# Minibinder replacements against a PA2169 family protein

The target is a PA2169 family four-helix-bundle protein from Gilvimarinus.

Target sequence: MFVTHEKIAVEFLLDDLNDLVRSHCDLIATYEDAQKQVRSSQLQELLDQLRLDHRVNIKLLGQLVADHGGELNASPDSGQLPQKMRVIFGSLLSDGAVIRAVHNAEAKLLQEYTRALNNLTYIPGLEAVLESNRLATQRRQGRLQIAISLDD

Starting binder sequence: MSKFEEYAKMFAEEFKEYIDADEIYEFVMSSPSGRRAFKAYVYLVANGMDELEAFEKFRKVFEAR

Co-folded model of the target and the binder:
Amino acid sequence: MFVTHEKIAVEFLLDDLNDLVRSHCDLIATYEDAQKQVRSSQLQELLDQLRLDHRVNIKLLGQLVADHGGELNASPDSGQLPQKMRVIFGSLLSDGAVIRAVHNAEAKLLQEYTRALNNLTYIPGLEAVLESNRLATQRRQGRLQIAISLDD
Amino acid sequence: MSKFEEYAKMFAEEFKEYIDADEIYEFVMSSPSGRRAFKAYVYLVANGMDELEAFEKFRKVFEAR
């Protein structure tokens, strides 16, 4: 089969977008586990809001994937690698320790978006969505940092 | 063999006159910087850069490894 650089570039783009979606799915699972562990109802509500915000980010990435002729392949149990950032919350963790772990996971996702923006600048029309999701990630990180500061 | 591995082999064979093909392939497959440099080559050419010009950018990353 004849393959052009343009076709290969689209395939790399779709792989990178689906990697971001997989990272968001891992964060959603982490948020679900964190919500079950924290004792503060205010923190439970915060975590629920941030978890749903990840679904908004996935929707925007899914539109990009569809626009370029791809499909989302992000399922928690299909073809995926384990993510080390998924936190196992034991009964000895304080609410603060749980929130710090979630904050660290968001920091890793922020780095993924920063890298994606640097690597995908050659493809017009992607920057707005990726930057919007990066800013959303930065905002989630900031809200978690405030919660960490108040849990003292 | 994955499509990425297949494309990396094609890239290595295309430029074997400049860098040994086994060295190109190993760099691309075994390192994050090699993987990124190869992807950048593809994006640059897909956006209209001359293949040799784009490869010279890959070569600089390879030589700095």

All structures and effects on binding are computed, not measured.

## Mutant 1

The interaction made by the F4->M + F38->V + Y43->I mutant is predicted to lose strength against the reference, here the starting binder. In the binder's third helix, Y43 packs against target A9, F12, L120, Y122 and I123 and hydrogen-bonds to the L13 backbone, whereas the shorter I43 reaches only Y122. Binder M4 still meets target F12, but V38 does not. Losing two aromatic contacts probably costs hydrophobic burial.

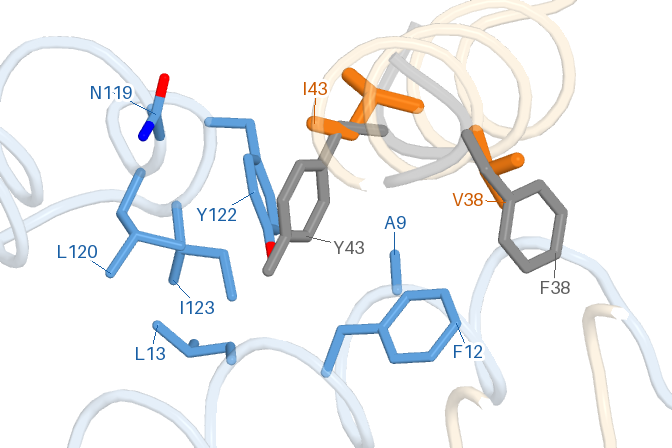
Binder Y43->I + F38->V near target A9, F12, L13 and Y122, with old side chains gray, new ones orange and target residues blue. Only one of the repeated predictions is pictured each time, with dashes for its possible hydrogen bonds; a bond that most other predictions lack is treated as absent in the text.

## Mutant 2

With F4->L + Y7->R + Y43->F + A46->R, the reference is expected to remain by far the better binder. No reliable complex emerges, so explanations are tentative. Binder F43 lacks the hydroxyl for bonding to target L13, and R46 may be too bulky where alanine lies against target H5 and E6. The first helix also loses both rings facing target F12.

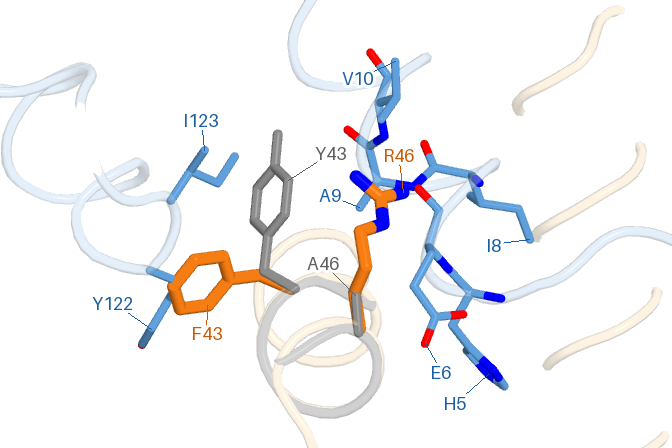
Binder Y43->F + A46->R, overlaid on the reference pose near target H5, E6, A9 and Y122.

## Mutant 3

Under F4->L + Y41->F + A46->G + E51->F, predicted binding is much worse, and the binder's placement is uncertain. Binder Y41, A46 and E51 all touch target H5 in the reference. Phenylalanine cannot make Y41's hydrogen bond, and glycine removes a packing methyl group and may loosen the helix, but the individual effects are unresolved.

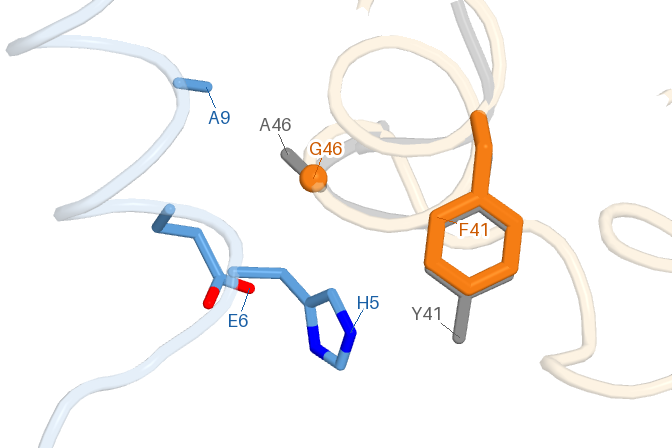
Binder A46->G + Y41->F, superimposed on the reference pose beside target H5, E6 and A9.

## Mutant 4

The complex bearing Y7->M + K39->M + N47->Y is likely far looser than the reference complex, and no dependable pose is found. Each replacement removes a polar link: binder Y7 hydrogen-bonds to target E11, K39 forms a salt bridge with target D16, and N47 bonds to the target Y122 backbone. Methionine might preserve K39's packing against target F12, but cannot supply its charge.

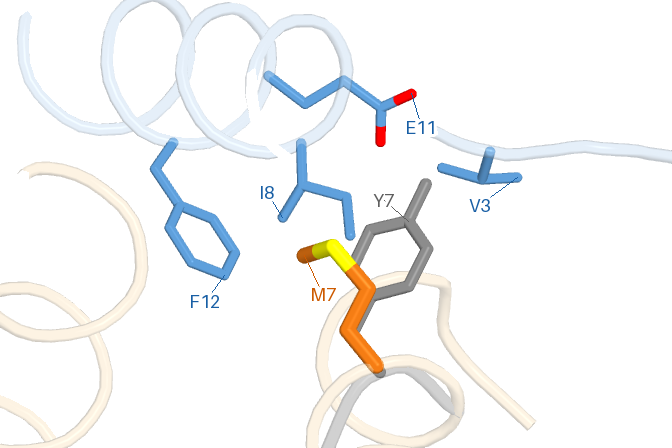
Binder Y7->M, laid onto the reference pose near target V3, I8, E11 and F12.

## Mutant 5

Should F4->N + Y7->R + L44->G + E51->Y be made, recognition of the target is predicted to deteriorate. Binder R7 pairs with target E11 and still touches I8, but gives up the tyrosine's packing on V3 and F12. Polar N4 only grazes target F12, while G44 and Y51 lose hold of target Y122 and H5, respectively. The new salt bridge apparently does not repay the lost packing.

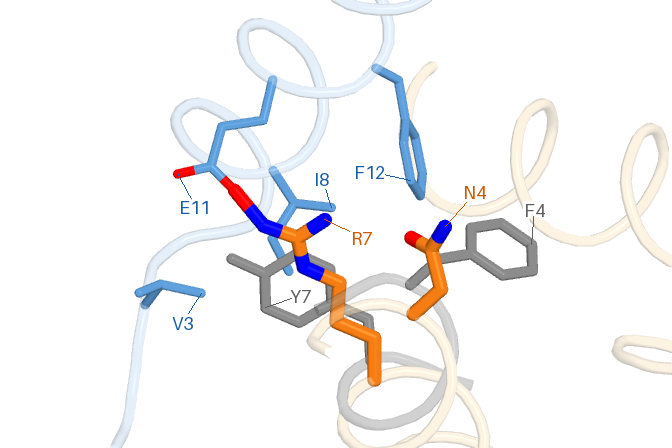
Binder Y7->R + F4->N beside target V3, I8, E11 and F12.

## Mutant 6

The Y7->R + F38->W + Y41->F mutant keeps roughly the predicted binding strength of the reference and is not adopted. Binder R7 again pairs with target E11, now packing on both V3 and I8. Binder W38 and the retained F4 cover target F12, which may explain why arginine is tolerated here. F41 loses the hydrogen bond to target H5, suggesting that this bond is dispensable.

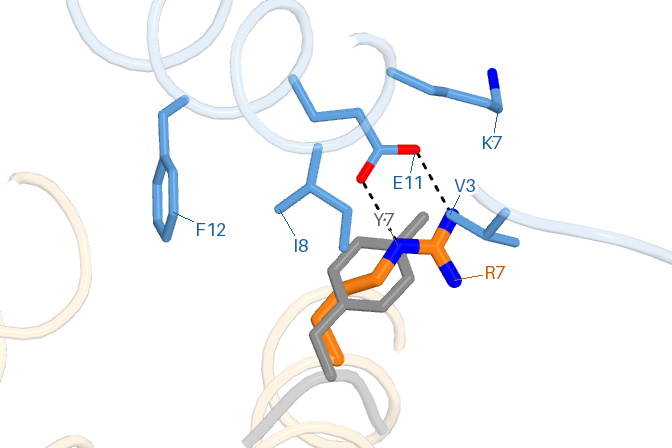
Binder Y7->R near target V3, K7, I8, E11 and F12.

## Mutant 7

If Y7->N + F38->W + L44->T goes ahead, the reference is predicted to bind much better than the mutant. Binder N7 keeps contact with target I8 and a hydrogen bond to E11, but misses V3 and F12. T44 loses target Y122, and the bond from binder N47 to that residue also disappears. Although W38 still meets target F12, weakening both ends of the interface plausibly accounts for the decline.

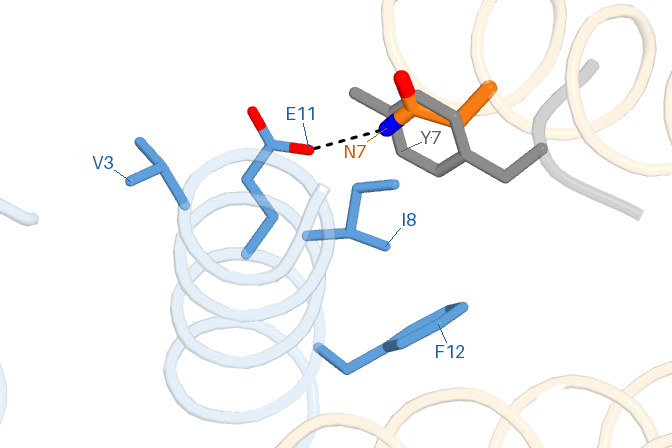
Binder Y7->N facing target V3, I8, E11 and F12.

## Mutant 8

Under Y7->L + L44->Y + V45->A + N47->H, computed binding is essentially unaffected, so the reference stays. Binder L7 preserves nonpolar contact with target I8 and F12, and A45 still touches target H5. Y44 merely brushes target Y122, and H47 makes no lasting contact. Binder Y43 loses target A9, F12 and L120 while gaining P124. The contacts do not readily explain why these losses are tolerated.

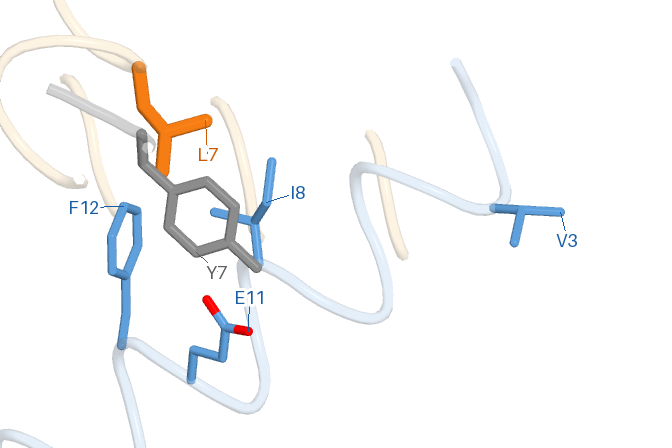
Binder Y7->L alongside target V3, I8, E11 and F12.

## Mutant 9

The complex bearing Y7->S + N47->Y + E51->Q is likely looser than that of the reference. Of the tyrosine's four target partners, binder S7 retains only I8, probably because serine is too short to span the patch. Y47 trades the bond to the target Y122 backbone for packing on I123, and Q51 scarcely reaches target H5.

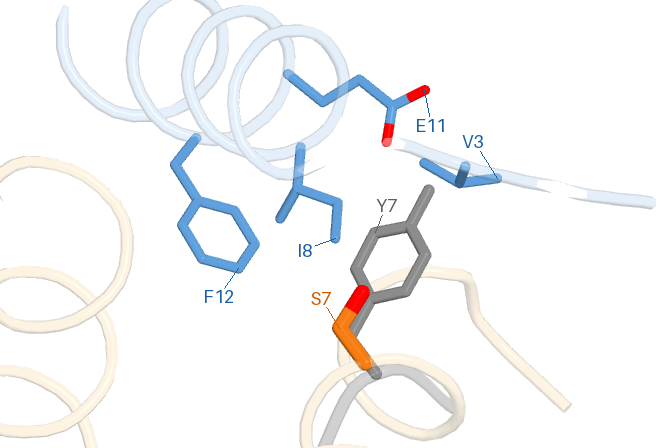
Binder Y7->S opposite target V3, I8, E11 and F12.

## Mutant 10

With F4->N + K39->A + L44->H + E51->R, predicted recognition deteriorates sharply, and no trustworthy pose remains. Binder A39 cannot pair with target D16. More polar side chains also displace F4 and L44, which pack on target F12 and Y122, and the charge beside target H5 is reversed. Any of these could contribute.

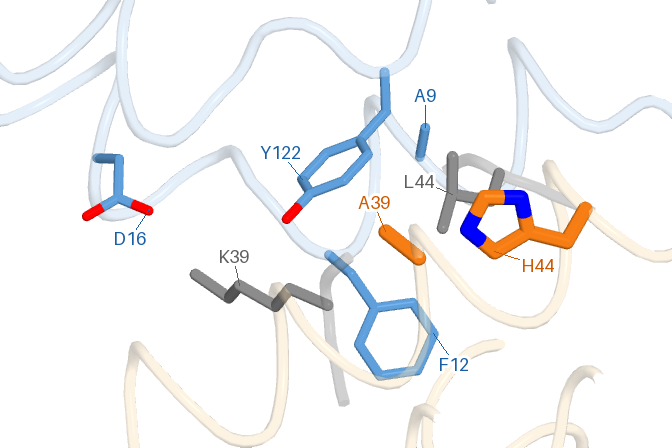
Binder K39->A + L44->H, overlaid on the reference pose near target A9, F12, D16 and Y122.

## Mutant 11

The modelled interaction of the K39->V + N47->I + E51->H mutant is far weaker than that of the reference, with no settled binding position. Binder V39 has neither the charge nor the reach for target D16, and I47 cannot bond to the target Y122 backbone. H51 removes an acid beside target H5. Mutants 4 and 10 also lack K39, suggesting that the lysine matters.

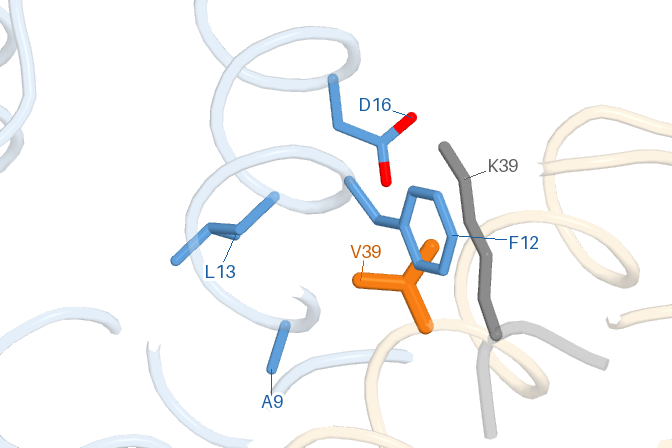
Binder K39->V, superimposed on the reference pose near target A9, F12, L13 and D16.

## Mutant 12

If P32->Q + R36->D + V42->I goes ahead, the reference is predicted to be outperformed as a binder. Binder R36 only packs against target N119, whereas D36 adds a hydrogen bond to it and a salt bridge with target R115. Q32 also packs on R115, where proline makes no stable contact. I42 keeps valine's target partners, I8, A9 and F12, with a larger side chain. Charge complementarity is a plausible contributor, though it is not isolated. This mutant becomes the reference.

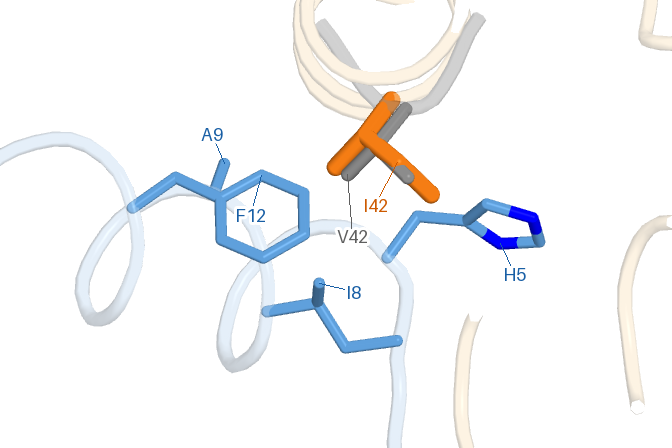
Binder V42->I beside target H5, I8, A9 and F12.

## Mutant 13

Under A40->K + L44->M + V45->R + N47->A, predicted binding is better than that of mutant 12. Binder A40 touches only target Y122, while the longer K40 also packs on N119 and hydrogen-bonds to the side chain and backbone of N118. M44 and R45 maintain contact with target Y122 and H5, respectively. Binder Y43 gains hydrogen bonds to target D16 and the F12 backbone. These additions apparently outweigh the loss of N47's bond, and all four replacements are carried into the new reference.

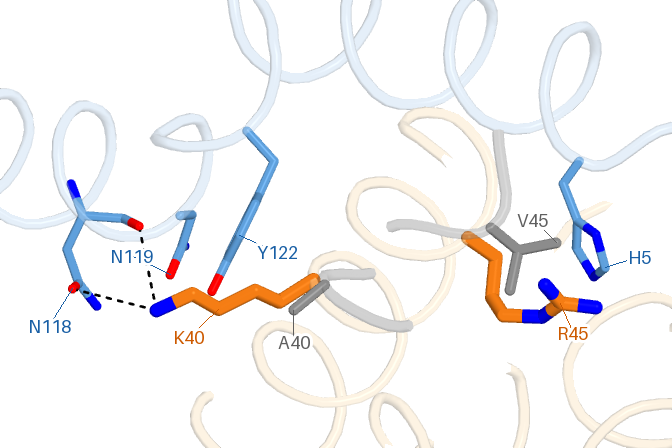
Binder A40->K + V45->R near target H5, N118, N119 and Y122.

## Mutant 14

The complex bearing Y7->R + M10->Y + K39->N is likely much looser than that of mutant 13, and its geometry is unreliable. Binder M10 has no persistent target contact, so the tyrosine's effect is unclear. Because R7 is tolerated in mutant 6, suspicion falls more on N39, which cannot form the salt bridge with target D16.

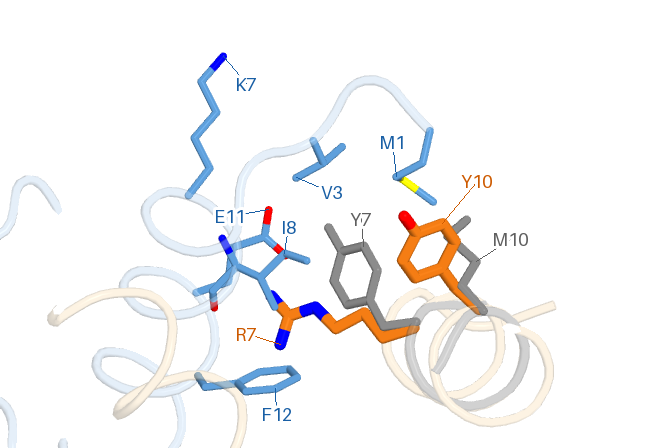
Binder Y7->R + M10->Y, laid onto the reference pose near target V3, I8, E11 and F12.

## Mutant 15

Should D36->R + K40->R + R45->I be made, recognition is expected to worsen. Binder R36 puts a positive charge near target R115, turning a salt bridge into a probable repulsion. R40 bonds to target N119 but loses lysine's contacts with N118 and Y122, so conserving the charge does not conserve the fit. I45 still packs on target H5.

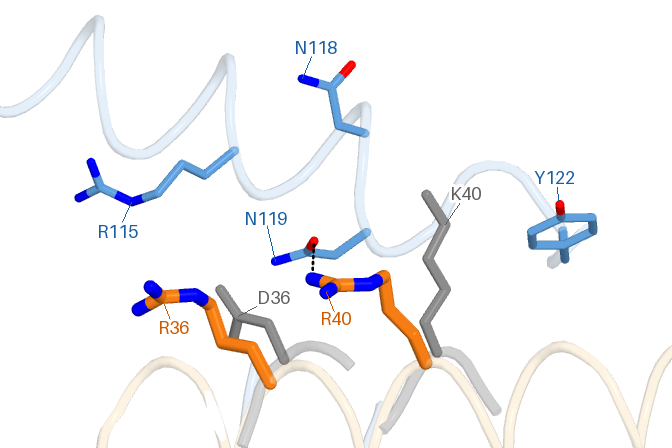
Binder K40->R + D36->R beside target R115, N118, N119 and Y122.

## Mutant 16

The Y7->M + K39->S + K40->N + K57->L mutant loses much of the reference's predicted strength and cannot be placed with confidence. Binder S39 and N40 are probably too short to reproduce the lysines' links to target D16 and N118. M7 cannot make tyrosine's bond to target E11, while K57 has only a marginal contact with target Y122 to lose.

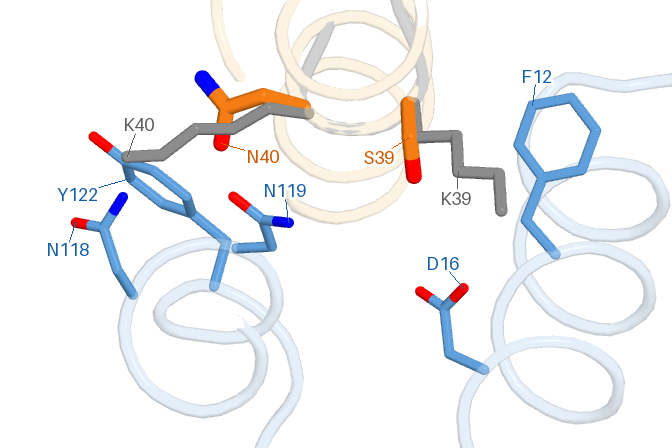
Binder K40->N + K39->S, overlaid on the reference pose near target F12, D16, N118 and Y122.

## Final design and target preferences

The best design is mutant 13, carrying P32->Q + R36->D + A40->K + V42->I + L44->M + V45->R + N47->A. Its modelled interface is confident, and it is predicted to bind far better than the starting binder.

Final binder sequence: MSKFEEYAKMFAEEFKEYIDADEIYEFVMSSQSGRDAFKKYIYMRAAGMDELEAFEKFRKVFEAR

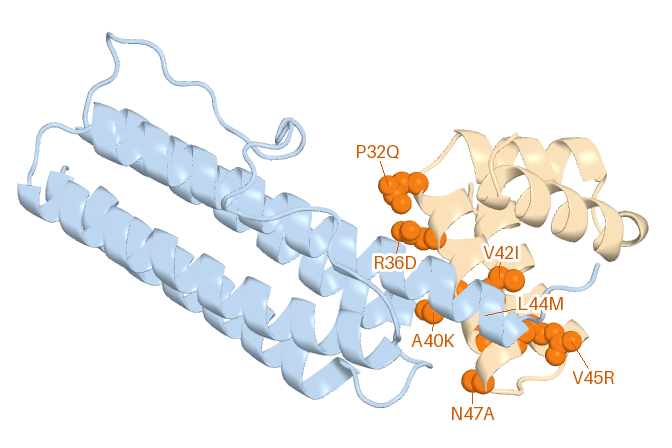
The final complex, with the target pale blue, the binder pale orange and side chains that differ from the start as orange spheres.

The predictions favor nonpolar coverage of target I8, A9 and F12, provided by aromatic residues at binder positions 4, 7, 38 and 43 and isoleucine at 42. Y43 combines broad packing with hydrogen bonds. Position 7 tolerates leucine or arginine in some combinations, but mutants with serine, asparagine or methionine there fare worse.

Around this core, the predictions favor binder K39 opposite target D16, an acid at 36 opposite target R115, and lysine at 40 reaching target N118. Binder Q32 adds packing on R115, M44 covers target Y122, and a small A46 fits against target H5 and E6. Positions 45 and 47 appear more permissive.

Changes to avoid include a positive charge at binder position 36, short polar residues on the hydrophobic patches, and loss of F4, Y43, A46 or especially K39, whose replacement always accompanies an unreliable pose. Since every mutant combines several replacements, these preferences remain inferences.